The site on this XRE family transcriptional regulator from Eubacteriales posed a problem of mixed chemistry. Its helices and loops placed lysines beside glutamates, among small polar groups and only a few hydrophobic side chains. An antibody Fv had to cover this surface while replacing the hydrogen bonds it took from water.

Target sequence: MFTEIFVQLLQEKNLTAYKVAKETSISQGLMNEYKNGIKLPTLQNVVKIADCLDCSIDYLLGRTDNPEINK

Starting Fv: VH: EVKLEESGGGLVQPGGSMKLSCVASGFTVSNNEMNWVRQSPEKGLDWVAEIRNEDDEYVTHYAESVKGRFTISRDDSKNSVYLQMNNLRPEDTGIYYCTPMGPQDNYWGQGTLVTVSA VL: DVVMTQTPLSLPVSLGDQASISCRSSQSLLSEIGNTFLHWFLQKPGQSPKLLIYKVSNRYSGVPERFSGSGSGTDFTLKISRVEAEDLGVYFCSQDLEPPGTFGGGTKLEIK

A model of the two together, with the target as the first chain:
Amino acid sequence: MFTEIFVQLLQEKNLTAYKVAKETSISQGLMNEYKNGIKLPTLQNVVKIADCLDCSIDYLLGRTDNPEINK
Amino acid sequence: EVKLEESGGGLVQPGGSMKLSCVASGFTVSNNEMNWVRQSPEKGLDWVAEIRNEDDEYVTHYAESVKGRFTISRDDSKNSVYLQMNNLRPEDTGIYYCTPMGPQDNYWGQGTLVTVSA
Amino acid sequence: DVVMTQTPLSLPVSLGDQASISCRSSQSLLSEIGNTFLHWFLQKPGQSPKLLIYKVSNRYSGVPERFSGSGSGTDFTLKISRVEAEDLGVYFCSQDLEPPGTFGGGTKLEIK
């Protein structure tokens, strides 16, 4: 599911919710709620988060085990 | 409706101390970094201090001109941010705003005037 | 601290003119992830600063399309395609890539 994969990616990449919020220009409040499983991101915000984390949307949403973006 | 209300400003002599407060409503301080920004007619806008939230262990940053003299702090249970100002100088005179300064949370209060004069 | 240099300091215009304001930073504002942390604020008389453009070219909510931002690296430009009376005030660029955040000295847009 998104939340577990998101938290795992933050840990693997040594990033914080603050850093991701800053880079994506998503509200810090929303990003904290995404990290803590309170809310799920909109489609637009999923794209921004995936781009920031350099992973595919399918990976971020748990549809594949392959983090690579289709090129 | 988001409101940020700065208070605690006034007249102080050089070398004196003052504590500014900022109370937010309609906006959750605990989810955000918070900043103090000051403005004077002669120097324009001047970023003063930043404090991150609990997820970043409340890390702080200061403009070089205020390091060692100013301390930013927060009380998330009161939805508030503070600026303790010590050893004040005439150059610290200005209107002080608190703001998260984020593109999705760009809210500013009306500011509180600090005047440092003999 | 990153130094932000704006030109001109004062920009007199007639209503309906195009206006262009320049901002230069003392170092690149490009993050390792690829975003550029250059922002523009407008302060109208008697008001607090308000965000106008973030990350070079993104208009903040409610900002008219006549405002556009461009640039990269260390050189940035704000353009107003047709100046209206409500656009008058002082424009500031800012950066928040490197703490502490810093502001430019401001450009006063005024009627000539």

All structures and outcomes here came from computational prediction, with nothing measured at the bench. Binder residues are marked HC (heavy chain) or LC (light chain), and unmarked residues belong to the target. Numbering is sequential along each chain. The parent sequence means the best design so far.

## Round 1

HC D56L (CDR-H2), LC S31K (CDR-L1) and LC K55V (CDR-L2) went in together, and predicted binding deteriorated sharply. The original residues had hydrogen-bonded to T16, E23 and S25. Losing those bonds may have been costly, but the variant could not be placed reliably on the target. The starting design remained the parent sequence.

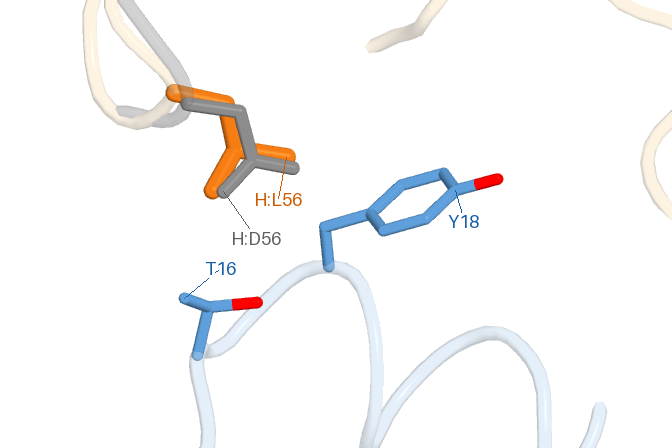
HC D56L laid onto the earlier pose near T16 and Y18, with the old side chain gray, the new one orange and target residues blue. Dashes in these pictures mark polar contacts in a single prediction; the text goes by what most predictions agree on, which may be fewer bonds.

## Round 2

The computed verdict on HC D56E was steady binding. Glutamate kept the hydrogen bond to T16 and the packing on Y18, and also packed against T16, while HC D55 gained contacts with T16 and A17. Either acid apparently suited the threonine hydroxyl. The parent sequence stayed.

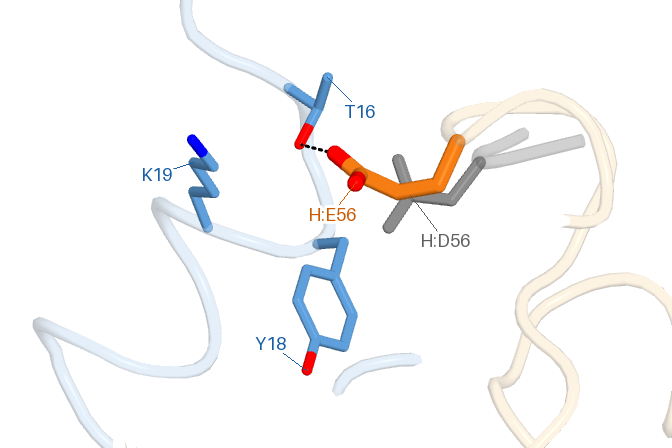
HC D56E with target T16, Y18 and K19.

## Round 3

LC I33F, in CDR-L1, amounted to an upgrade in predicted binding. Isoleucine had rested on E23 and C52, and phenylalanine also reached L15 and K19. The broad ring probably covered more of a nonpolar patch formed by leucine, cysteine and the carbon stems of the charged residues. This variant became the parent sequence.

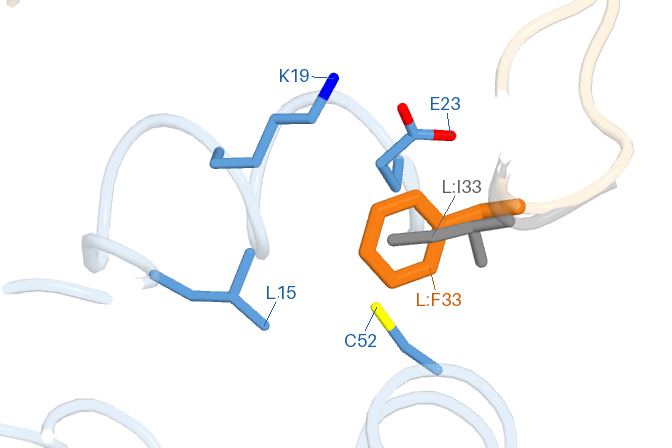
LC I33F with target L15, K19, E23 and C52.

## Round 4

Taken on its own, HC D105G in CDR-H3 appeared to disfavor binding in the model. Aspartate had packed against S27 and hydrogen-bonded to it, whereas glycine made no lasting contact. The serine probably needed a partner here, and glycine may also have loosened the loop. The mutation was dropped.

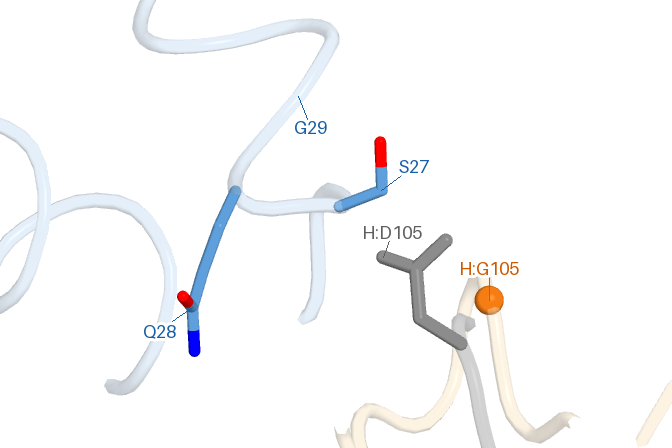
HC D105G with target S27, Q28 and G29.

## Round 5

For HC N32Y (CDR-H1), HC D56E and LC L30V (CDR-L1) together, predicted affinity improved. Tyrosine lay against Q28 and G29, which asparagine had only grazed. HC E56 kept its bond to T16 and added packing on Y18, while LC position 30 stayed out of steady contact. Elsewhere, LC K55 gained a bond to the K22 backbone, and HC N31 and HC Q104 lost contact with G29 and the S25 backbone, respectively.

A flat ring can sit close to glycine, making the tyrosine a plausible contributor, but it was never tested alone. All three mutations entered the parent sequence.

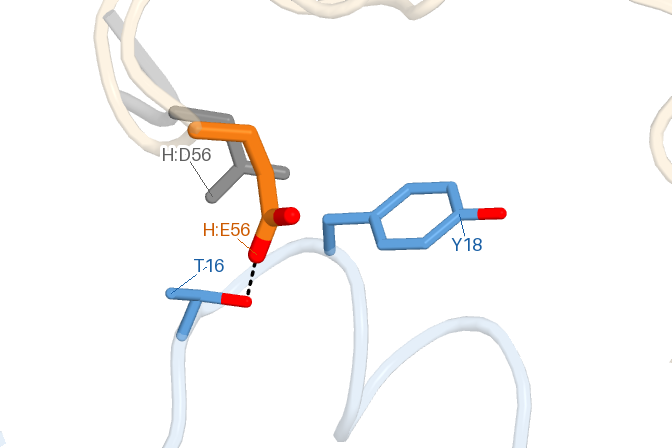
HC D56E with target T16 and Y18.

## Round 6

After HC P103W in CDR-H3, the modelled interface was plausibly as stable as before. Proline had packed on S25, while the much larger tryptophan merely brushed K22. Small gains and losses nearby may have cancelled out. The parent sequence was retained.

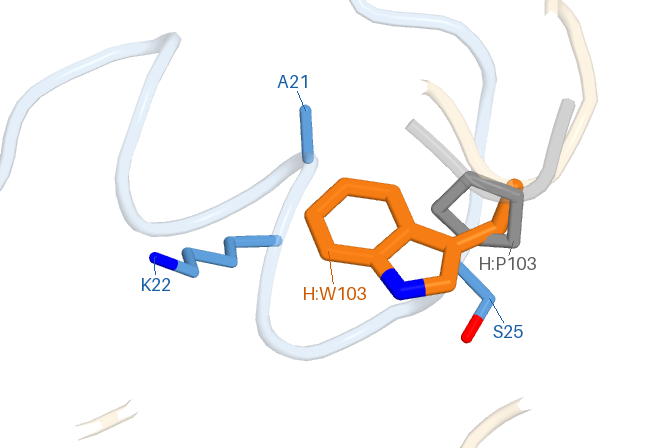
HC P103W with target A21, K22 and S25.

## Round 7

With HC R52V (CDR-H2), LC D96Y and LC L97W (both CDR-L3), predicted binding deteriorated. Valine still packed on Y18. Tyrosine kept the main-chain bond to K22 and added packing, but tryptophan, like leucine, made only glancing contact. Meanwhile, HC D55, HC E56 and LC F33 lost contacts with A17, T16 and K19, respectively. The added bulk may have shifted the pose, and the set was discarded.

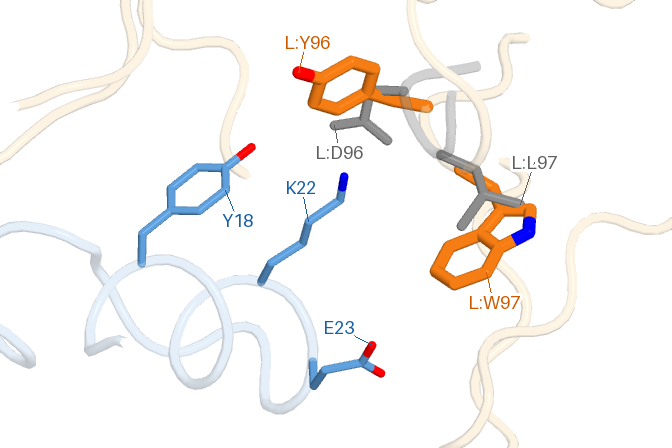
LC D96Y and LC L97W with target Y18, K22 and E23.

## Round 8

The computed verdict on HC D55H, in CDR-H2, was worsened binding. Aspartate had packed on T16, accepted a hydrogen bond from the A17 backbone and formed a salt bridge with K35. Histidine only skimmed K35. A mostly neutral ring probably could not replace a compact anion between an amide and a lysine, and aspartate stayed.

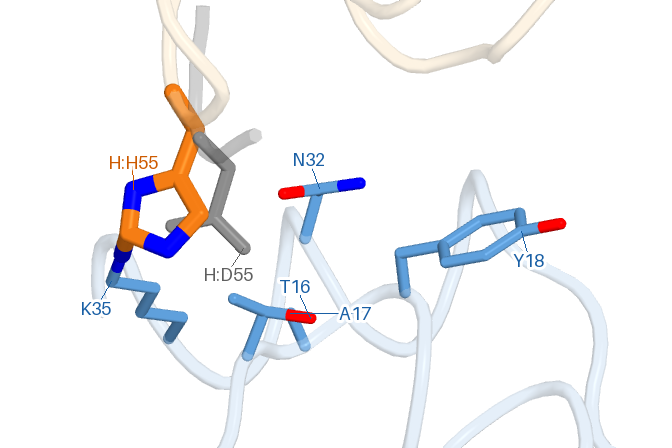
HC D55H with target T16, A17, Y18, N32 and K35.

## Round 9

HC R52F, LC F33L and LC N35D (CDR-L1) amounted to a large downgrade in predicted binding. Phenylalanine preserved the packing on Y18, but LC L33 touched only E23, giving up L15, K19 and C52. LC N35 had hydrogen-bonded to both the side chain and backbone of E23, whereas aspartate put a like charge beside it. Lost coverage and repulsion were both plausible causes. None of the mutations was kept.

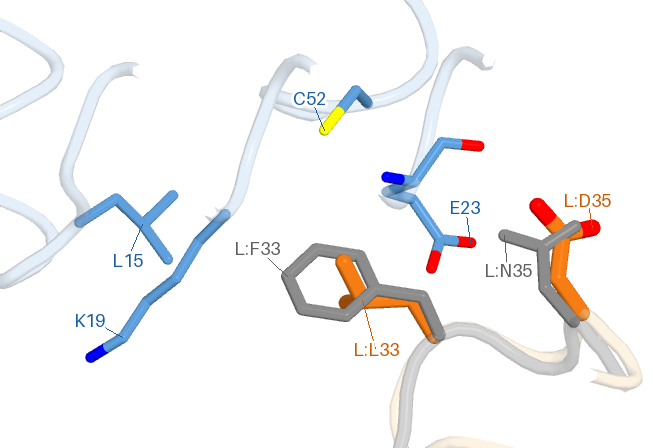
LC F33L and LC N35D with target L15, K19, E23 and C52.

## Round 10

By itself, LC K55Q appeared binding-neutral in the prediction. Glutamine kept the hydrogen bonds to S25 and the K22 backbone, losing the one to the E23 backbone. Donating hydrogen bonds seemed to matter more here than positive charge. The parent sequence kept its lysine.

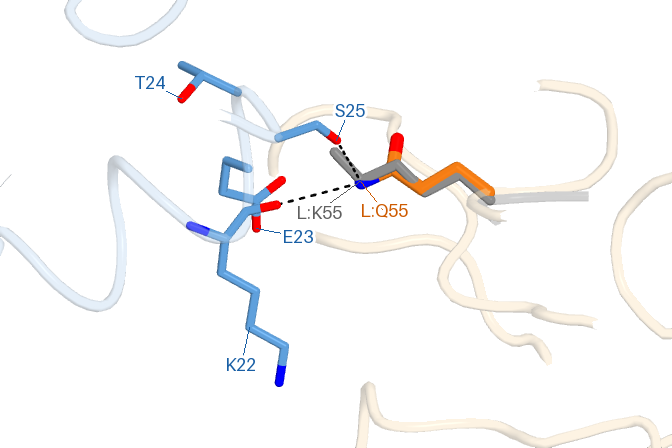
LC K55Q with target K22, E23, T24 and S25.

## Round 11

For HC D55Y, LC F37W (CDR-L1) and LC Y54W (framework), predicted affinity was severely compromised. HC D55 had engaged T16, A17 and K35, LC F37 had rested on K22 and E23, and LC Y54 had grazed S25. No dependable pose emerged, so the lost salt bridge and possible crowding remained guesses. The set was dropped.

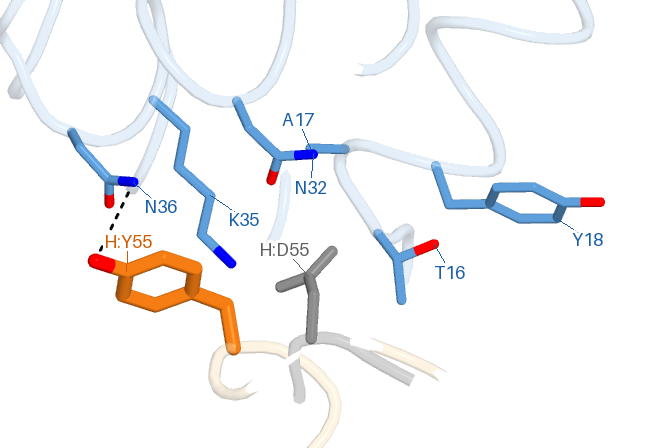
HC D55Y with target T16, A17, Y18, N32, K35 and N36.

## Round 12

After HC Y32Q, HC E33D (CDR-H1) and HC D105N, the modelled interface was plausibly far less stable. Glutamine packed on Q28 but not G29. HC D33 kept the glutamate's packing on Y18 and main-chain bond to Q28, and added hydrogen bonds to both. HC N105 lost the bonds to S27 and the Q28 backbone. That loss echoed round 4, though its share of the decline was unknown. The parent sequence stood.

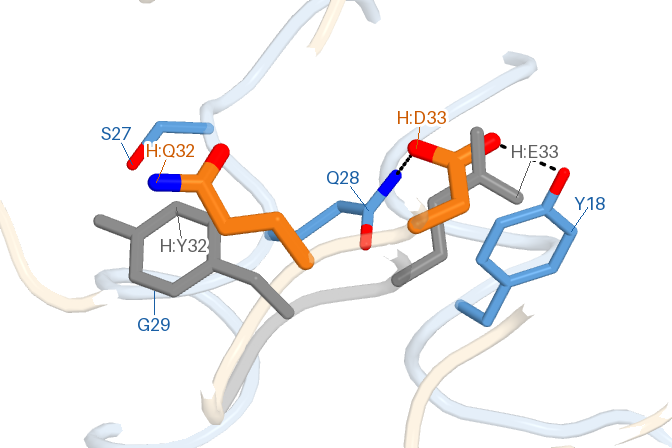
HC E33D and HC Y32Q with target Y18, S27, Q28 and G29.

## Round 13

With LC F37Y, predicted binding persisted unchanged. The ring still packed on K22 and E23, and tyrosine added hydrogen bonds to the side chain and backbone of E23. These may only have repaid the cost of stripping water from the hydroxyl. Phenylalanine was retained.

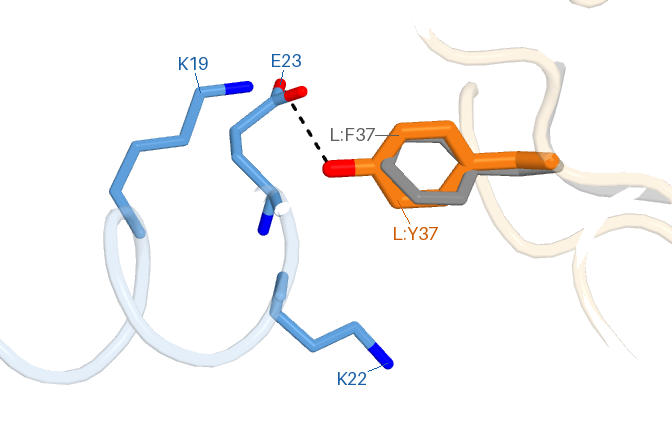
LC F37Y with target K19, K22 and E23.

## Round 14

The computed verdict on HC Y32R, HC E33R and HC R52A was steady binding. HC R32 packed on Q28 alone, and HC A52 no longer reached Y18. Despite the charge reversal, HC R33 kept the Y18 packing and its main-chain bond to Q28. New contacts, including a hydrogen bond from HC N53 to target N32, may have offset the losses. The set was not carried forward.

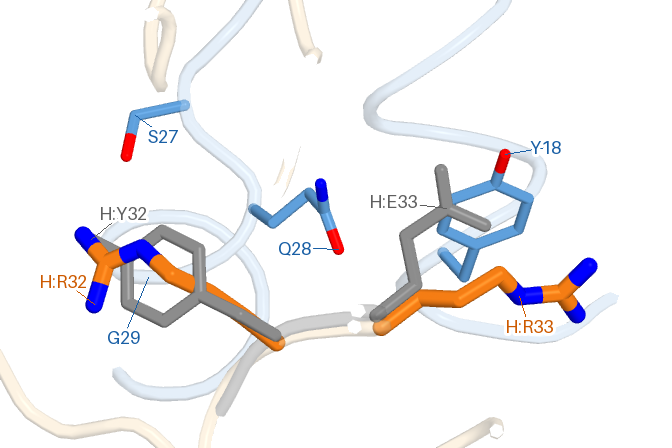
HC Y32R and HC E33R with target Y18, S27, Q28 and G29.

## Round 15

HC E33A amounted to an upgrade in predicted binding. Alanine preserved the packing on Y18 and the bond to Q28, which used the binder's backbone. HC E50 now hydrogen-bonded to Y18, and HC D55 gained packing on A17 and a bond to the Y18 backbone. Trimming a dispensable acid may have let these neighbors settle closer. This variant became the parent sequence.

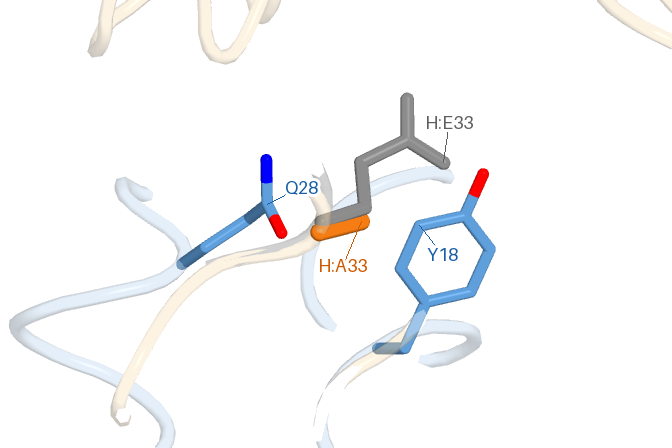
HC E33A with target Y18 and Q28.

## Round 16

Taken together, HC R52W, HC D105R and LC F37L appeared to disfavor binding strongly in the model. Tryptophan still packed on Y18. Arginine touched S27 but lost the hydrogen bonds to it and to Q28, and leucine hardly reached K22 and E23. HC D55 also lost hold of T16 and A17. Several anchors weakened at once, so no single cause could be assigned. The set was discarded.

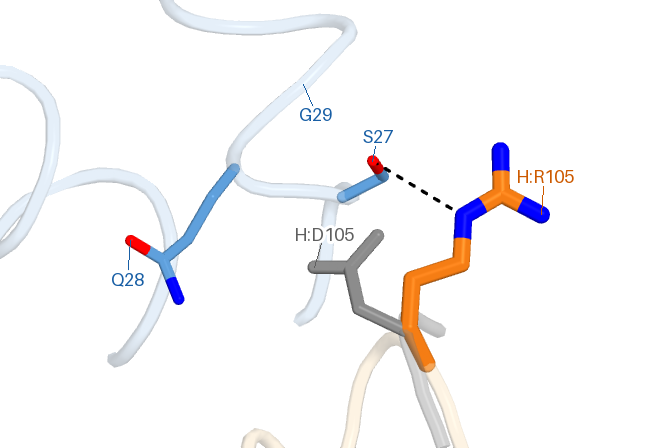
HC D105R with target S27, Q28 and G29.

## Round 17

For HC D55V, predicted affinity was compromised. Valine only brushed target N32 and K35, giving up the salt bridge, the packing on T16 and A17, and the bonds to the A17 and Y18 backbone. As with histidine, the missing carboxylate was the likely reason. The parent sequence was unchanged.

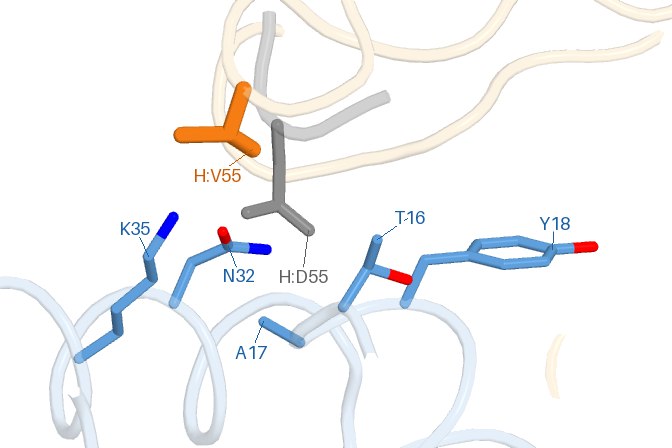
HC D55V with target T16, A17, Y18, N32 and K35.

## The resulting interface

The best design came from round 15 and carried HC N32Y, HC E33A, HC D56E, LC L30V and LC I33F. Its modelled interface was confident, and its predicted binding was far better than at the start.

Final Fv: VH: EVKLEESGGGLVQPGGSMKLSCVASGFTVSNYAMNWVRQSPEKGLDWVAEIRNEDEEYVTHYAESVKGRFTISRDDSKNSVYLQMNNLRPEDTGIYYCTPMGPQDNYWGQGTLVTVSA VL: DVVMTQTPLSLPVSLGDQASISCRSSQSLVSEFGNTFLHWFLQKPGQSPKLLIYKVSNRYSGVPERFSGSGSGTDFTLKISRVEAEDLGVYFCSQDLEPPGTFGGGTKLEIK

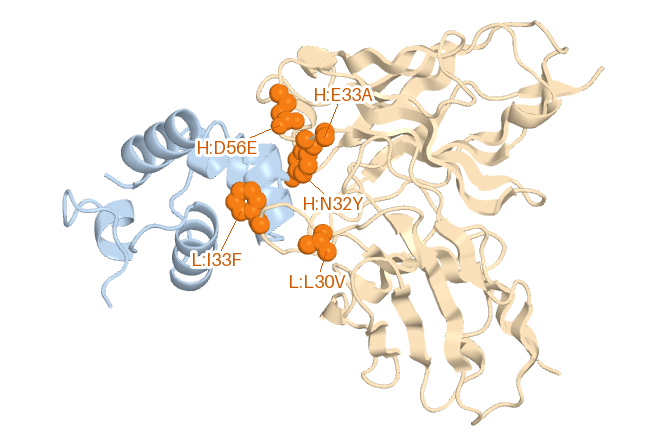
The whole final complex, with the target pale blue, the binder pale orange and side chains that differ from the start as orange spheres.

The predictions favored two compact acidic anchors: HC D55 against K35 and the A17 and Y18 backbone, and HC D105 against S27 and the Q28 backbone. They also favored an aromatic ring at LC 33, over L15, K19, E23 and C52, and a small side chain at HC 33 beside Y18. Tyrosine at HC 32 covered Q28 and G29, although its benefit was not isolated.

Either acid served at HC 56, lysine or glutamine at LC 55, and phenylalanine or tyrosine at LC 37. The predictions argued against replacing either anchoring aspartate. More tentatively, from combined mutations, they argued against an acid at LC 35 beside E23, smaller side chains at LC 33 or LC 37, and several bulky additions at once.